The target was the mRNA interferase RelE/StbE from Bacillota, a member of a family of bacterial toxins that cleave messenger RNA.

Target sequence: MDKVYNVYWSQTALDELAGILAYPPEVKERIYLESFKRLSYTPTLTAKRIRFGKLEGYWARLGLYQVILVFEVDEDKSVIWIDGIKHKRENVYWKK

Starting nanobody: EVQLVESGGGLVQPGGSLRLSCAASGRRLGIYKMGWFRQAPGQEREFVALILLVFGKTDYSDSAKGRFTISRDNAKNTVYLQMNSLKPEDTGVYFCAAALKYDSDWDYWGQGTQVTVSS

The predicted pose of the binder on its target:
Amino acid sequence: MDKVYNVYWSQTALDELAGILAYPPEVKERIYLESFKRLSYTPTLTAKRIRFGKLEGYWARLGLYQVILVFEVDEDKSVIWIDGIKHKRENVYWKK
Amino acid sequence: EVQLVESGGGLVQPGGSLRLSCAASGRRLGIYKMGWFRQAPGQEREFVALILLVFGKTDYSDSAKGRFTISRDNAKNTVYLQMNSLKPEDTGVYFCAAALKYDSDWDYWGQGTQVTVSS
């Protein structure tokens, strides 16, 4: 049986979600709620490791409505922190 | 590890207004919802209002509808309860509460602020 993770959003990630001006509140709520299911099981299966910048070592994975969820995994505590979210069109997680 | 600090309580005459504030602090914790509860002496704590912090959805008890408004400061983890047309039955200790996830009960509580409505 695959490991189950407890998923949490950081305040930074919540602020970034709120800042996606293209989406109405209802869409943002669906992204938020669906993220818990999406990341509870096999969170890195379709994720890419971020290789540089402030979030180096974090994971990036596609979420609902073309957003990218940026998260870290604490394997010892079976915890995932969603630390960032961007619309796919935004220039990505590295500063350059 | 969320701390909630209420302020703004006091003594007010019937028909008056008060604005309560609740500031949340903590490391790295995203708060899904915040709310207000109140408790009169000898009574059970009762729900007053809530707001989903990112999404702005609100809900109110029947006694609060039309008189109270919950809102948030978009830049901060701070919520407000604007209480208008206050009545003596609104008297009690008002508690701020927070939950970190959509399926959580209220995990964190403030110490409360006293609201007294009397002539």

The site spanned a helical face, including Gln11, Leu14, Ala18, Glu29, Tyr32 and Phe36, and neighbouring strands carrying Tyr8, Glu72, Trp81 and Asp83. Numbering is sequential along each chain, not an antibody scheme. All structures and binding changes here were predicted by computer, not measured. Each design was made from, and compared with, the best so far, called the incumbent.

With binder edits Ile31 to Leu, Tyr32 to Val and Lys101 to Leu, predicted binding weakened. The binder's Tyr32 had rested against the target's own Tyr32, and Lys101 against the target's Tyr8 and Phe36. Shorter side chains may have left those rings uncovered, but no reliable pose emerged to show it.

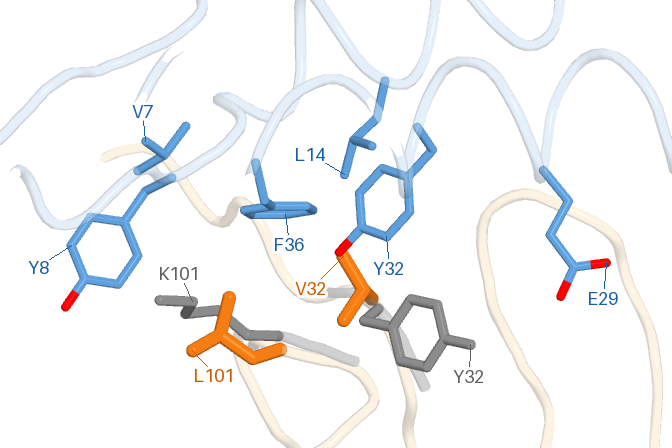
Lys101 to Leu and Tyr32 to Val near target Tyr8, Tyr32 and Phe36, with old side chains gray, new ones orange and target residues blue. Dashes in these pictures mark polar contacts in a single prediction; the text follows the consensus of the predictions, so the two can differ.

The binder was altered by Lys101 to Arg, in CDR3. Its predicted grip tightened, making this the incumbent. Arginine kept the packing on target Tyr8 and Phe36 and added a hydrogen bond to the backbone of target Val7. Its longer reach and extra hydrogen-bond donors probably explain the gain.

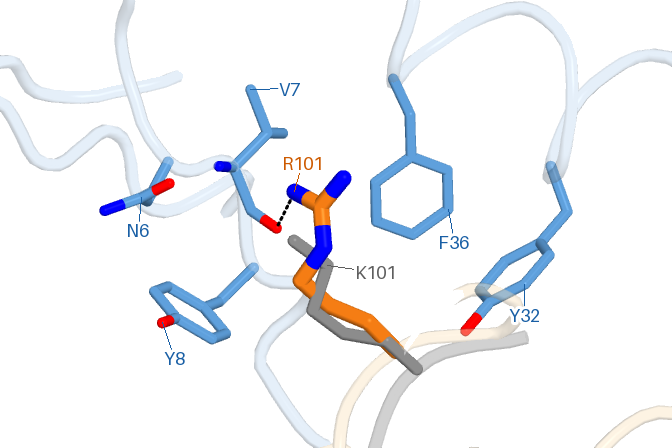
Lys101 to Arg beside target Val7, Tyr8 and Phe36.

With Leu53 to Trp in place in CDR2, computed binding stayed level, and the edit was not kept. Leucine had made no lasting contact, and the larger ring only grazed target Gln11, apparently burying too little surface to matter.

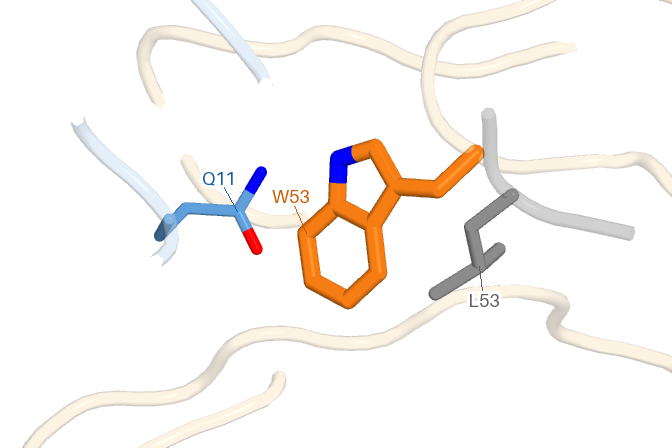
Leu53 to Trp near target Gln11.

With Ile31 to Thr and Leu100 to Ile, predicted binding improved, and both were carried forward. Ile31 had only brushed target Gln11 and Leu14, whereas Thr31 hydrogen-bonded to Gln11 through its backbone. Ile100 lay on target Tyr8, as leucine had. The binder's Leu29 also gained packing on Tyr8, and its Tyr102 a backbone hydrogen bond to target Tyr32. The loops may have seated better, though neither edit could be credited alone.

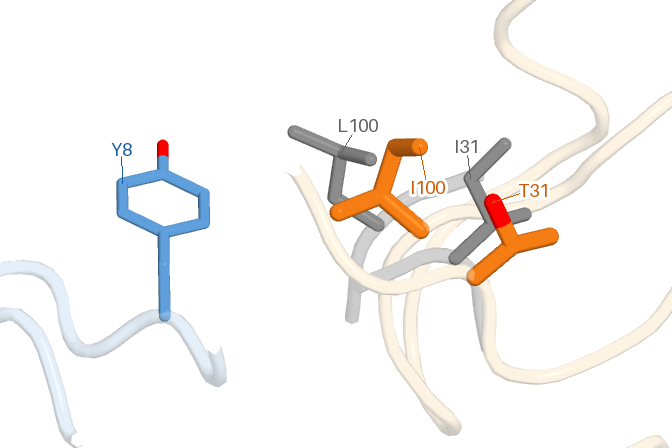
Leu100 to Ile and Ile31 to Thr, shown with target Tyr8.

The next design combined Leu29 to Met, Tyr32 to Ile and Tyr102 to Val. Its modelled grip was tighter, and it became the incumbent. Met29 kept leucine's contacts with target Tyr8 and Trp81. Ile32 still met target Tyr32 and now also reached Leu14, plausibly filling a hydrophobic patch better. Val102 gave up tyrosine's packing on target Leu33 and Phe36 and hardly touched Tyr32, so a large ring there was evidently dispensable.

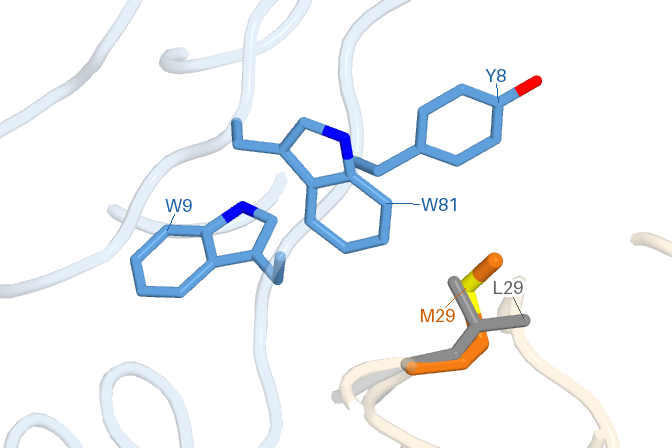
Leu29 to Met beside target Tyr8, Trp9 and Trp81.

With Ile32 to Leu and Val102 to Ile in place, predicted binding fell sharply. Leu32 touched the same target residues, Leu14 and Tyr32, while Ile102 gained packing on target Glu29 and Tyr32. These contacts did not explain the loss, and the edits were dropped.

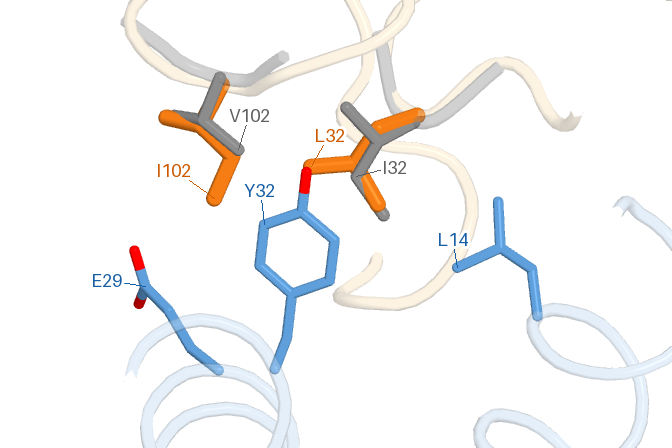
Ile32 to Leu and Val102 to Ile near target Leu14, Glu29 and Tyr32.

With Arg28 to Tyr, Met29 to Arg and Ile100 to Thr, computed binding weakened greatly, and the model could not place the binder with confidence. Arg28 had formed salt bridges with target Glu72 and Asp83 while lying on Trp81, and tyrosine lacks the charge for such bridges. The other edits made two hydrophobic partners of target Tyr8 more polar. Any of the three could have contributed.

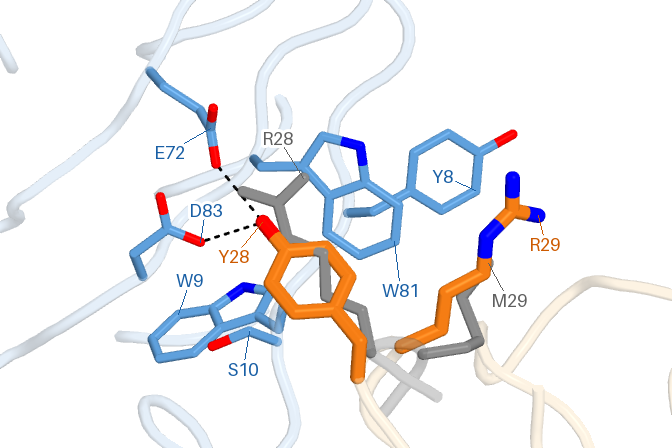
Arg28 to Tyr and Met29 to Arg near target Tyr8, Glu72, Trp81 and Asp83.

The binder was altered by Gly30 to Thr and Ile32 to Met. Its predicted grip loosened drastically, leaving no trustworthy pose. Gly30 had made a backbone-to-backbone hydrogen bond with target Trp9, a close approach that a side chain might obstruct. Methionine may also have fitted target Leu14 and Tyr32 less well than isoleucine.

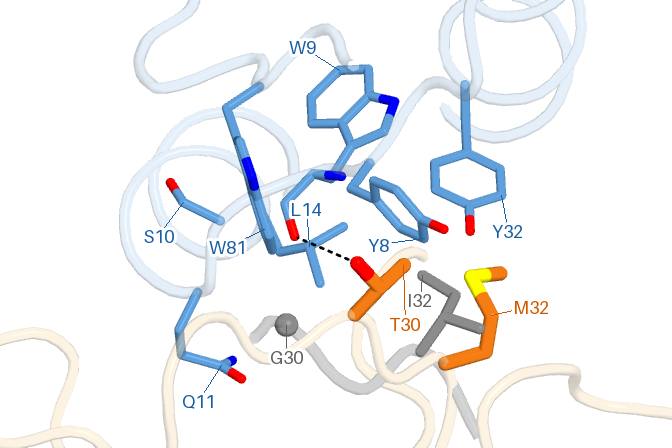
Gly30 to Thr and Ile32 to Met near target Trp9, Leu14 and Tyr32.

With Arg28 to Lys, Phe55 to Arg and Arg101 to Tyr in place, modelled binding fell. Lys28 preserved the salt bridges to target Glu72 and Asp83, and Tyr101 the hydrogen bond to target Val7. Arg55 gained a salt bridge to target Glu29 but lost phenylalanine's packing on Lys28 and Tyr32 of the target. The binder's Val54 also came away from target Leu14 and Ala18. One reading is that the new charge pair did not repay the lost packing.

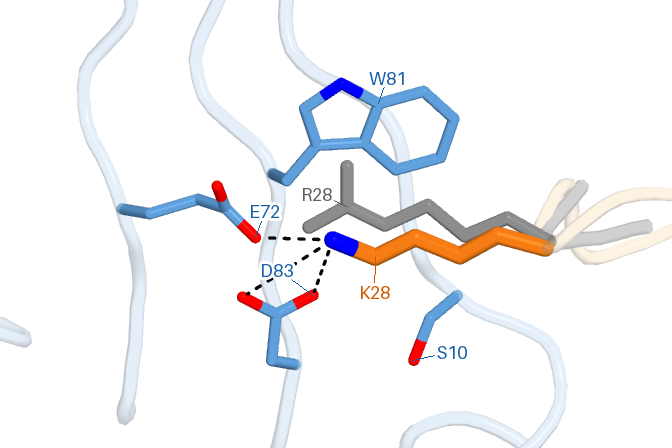
Arg28 to Lys beside target Ser10, Glu72, Trp81 and Asp83.

With Arg28 to Ser, Met29 to Phe and Val54 to Phe, predicted binding weakened severely, and the pose was uncertain. Serine could not replace the salt bridges of Arg28. Val54 had nestled among target Leu14, Leu17, Ala18 and Lys28, where a ring may have been too bulky, as it may have been in place of Met29.

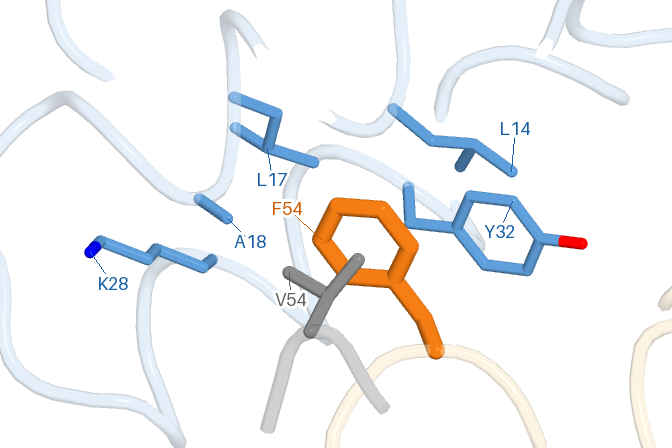
Val54 to Phe among target Leu14, Leu17, Ala18, Lys28 and Tyr32.

The binder was altered by Val54 to Glu alone. Its computed grip became far looser. Valine's packing on the target helices disappeared, and the new carboxylate sat close to the like-charged target Asp15. Lost hydrophobic contact and charge repulsion probably both contributed.

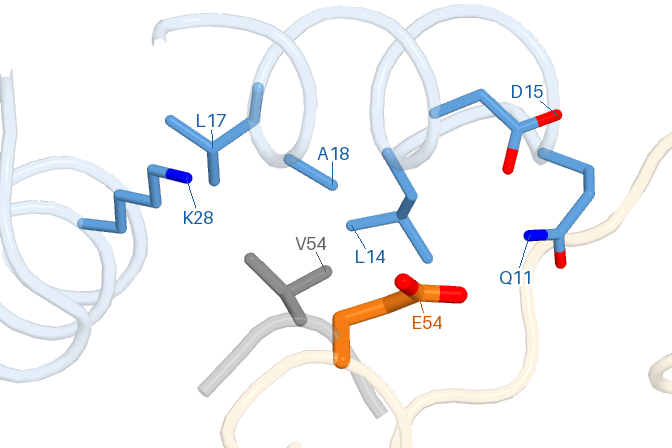
Val54 to Glu near target Leu14, Asp15, Leu17 and Ala18.

With Lys33 to Arg in place in CDR1, predicted binding stayed level, and the incumbent remained. Neither side chain made a persistent contact with the target, so the swap presumably had little to act on.

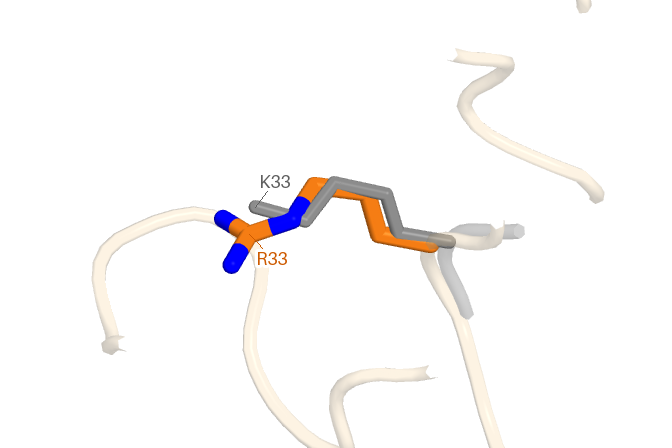
Lys33 to Arg, with no target residue near enough to draw.

With Gly30 to Tyr and Phe55 to Tyr, modelled binding weakened dramatically, and no dependable pose was found. A ring at position 30 could have blocked the backbone pairing with target Trp9. That seemed the more disruptive change, but the hydroxyl added at position 55, where phenylalanine had packed on target Lys28, Glu29 and Tyr32, was not tested separately.

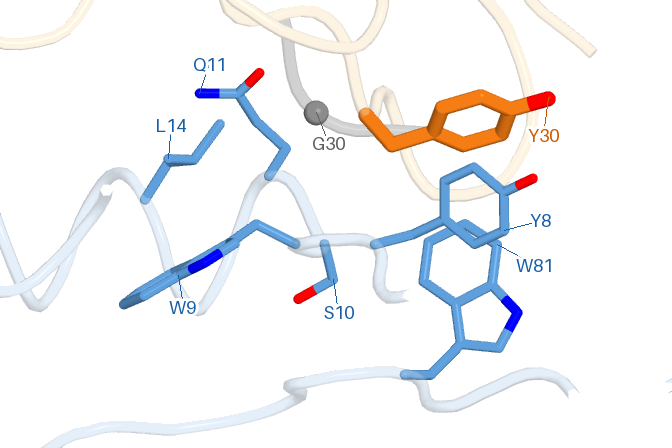
Gly30 to Tyr near target Tyr8, Trp9, Gln11 and Trp81.

The binder was altered by Arg28 to Ser and Phe55 to Trp. Its predicted grip was much looser, with the placement again unresolved. The charge facing target Glu72 and Asp83 was gone, and tryptophan may have crowded the helix that phenylalanine had lain against.

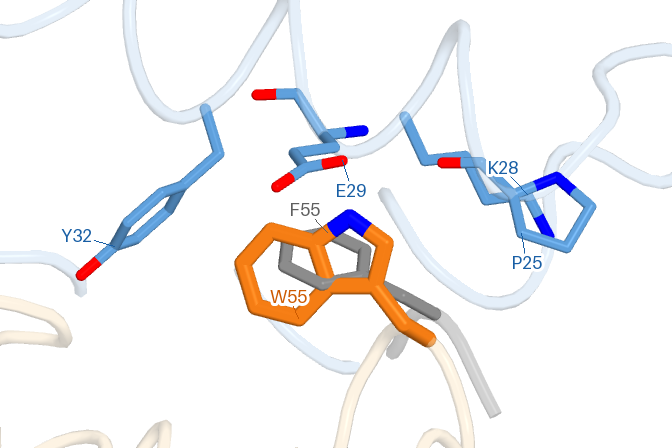
Phe55 to Trp beside target Pro25, Lys28, Glu29 and Tyr32.

With Leu53 to Trp in place, now on the current incumbent, computed binding rose, and the edit was kept. Where leucine had no stable contact, tryptophan packed on target Leu14 and Ala18, and the binder's Val102 settled against target Tyr32. The same edit had earlier been neutral, so the intervening changes in CDR1 and CDR3 had probably positioned the ring to reach the helix.

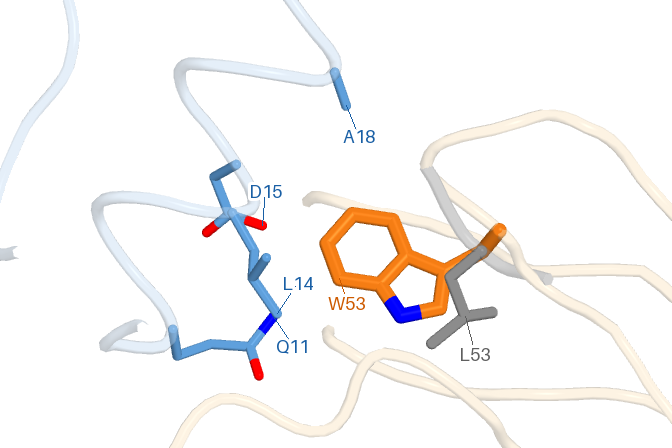
Leu53 to Trp beside target Gln11, Leu14, Asp15 and Ala18.

With Ile32 to Lys, Phe55 to Arg and Arg101 to Gln, predicted binding weakened steeply, and no convincing pose remained. Charges replaced two hydrophobic partners of target Tyr32, and glutamine may have been too short to reach target Val7. Their separate effects were unknown.

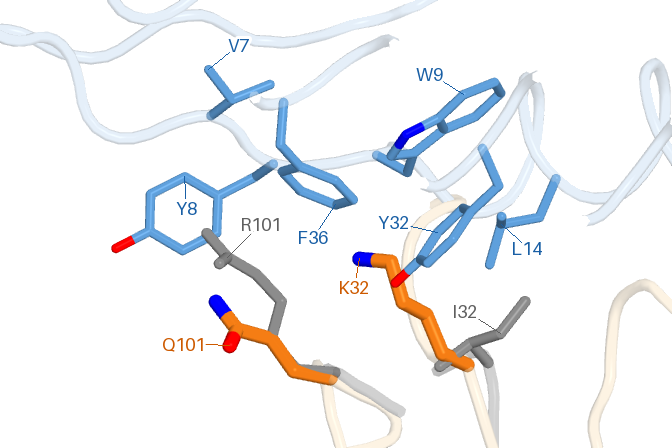
Ile32 to Lys and Arg101 to Gln, overlaid on the incumbent's pose near target Val7, Leu14, Tyr32 and Phe36.

The best design overall carried Met29, Thr31, Ile32, Trp53, Ile100, Arg101 and Val102. It had a confidently modelled interface and was predicted to bind far better than the starting nanobody.

Its sequence: EVQLVESGGGLVQPGGSLRLSCAASGRRMGTIKMGWFRQAPGQEREFVALILWVFGKTDYSDSAKGRFTISRDNAKNTVYLQMNSLKPEDTGVYFCAAAIRVDSDWDYWGQGTQVTVSS

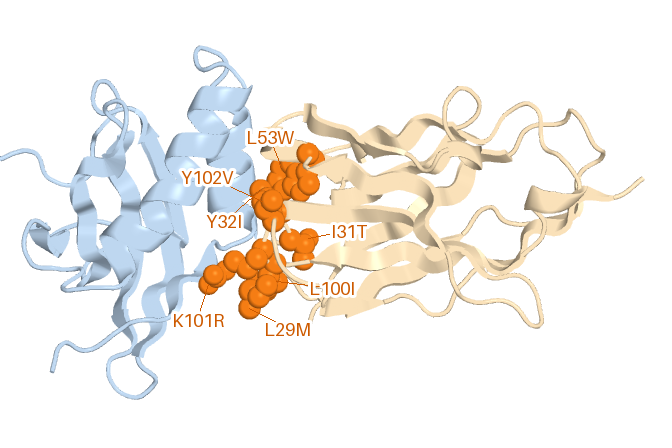
The whole final complex, with the target pale blue, the binder pale orange and side chains that differ from the start as orange spheres.

Against the target's strands, the predictions favored a positive residue at binder position 28 facing Glu72 and Asp83, hydrophobic Met29 and Ile100 on Tyr8, and arginine at 101 reaching the Val7 backbone. They also favored a close-lying CDR1 backbone, with Gly30 pairing with target Trp9 and Thr31 with target Gln11.

Against the helices, they favored well-fitted hydrophobic side chains. The binder's Ile32, Trp53 and Val54 surrounded target Leu14, while its Phe55 and Val102 met target Tyr32. At the edge, the binder's Lys57, never edited, paired with target Glu29.

The clearest thing to avoid was a negative charge at binder position 54. Designs that removed the charge at 28, added a side chain at 30, or replaced Ile32 or Phe55 also scored poorly, but those edits always came with others, so each warning is tentative.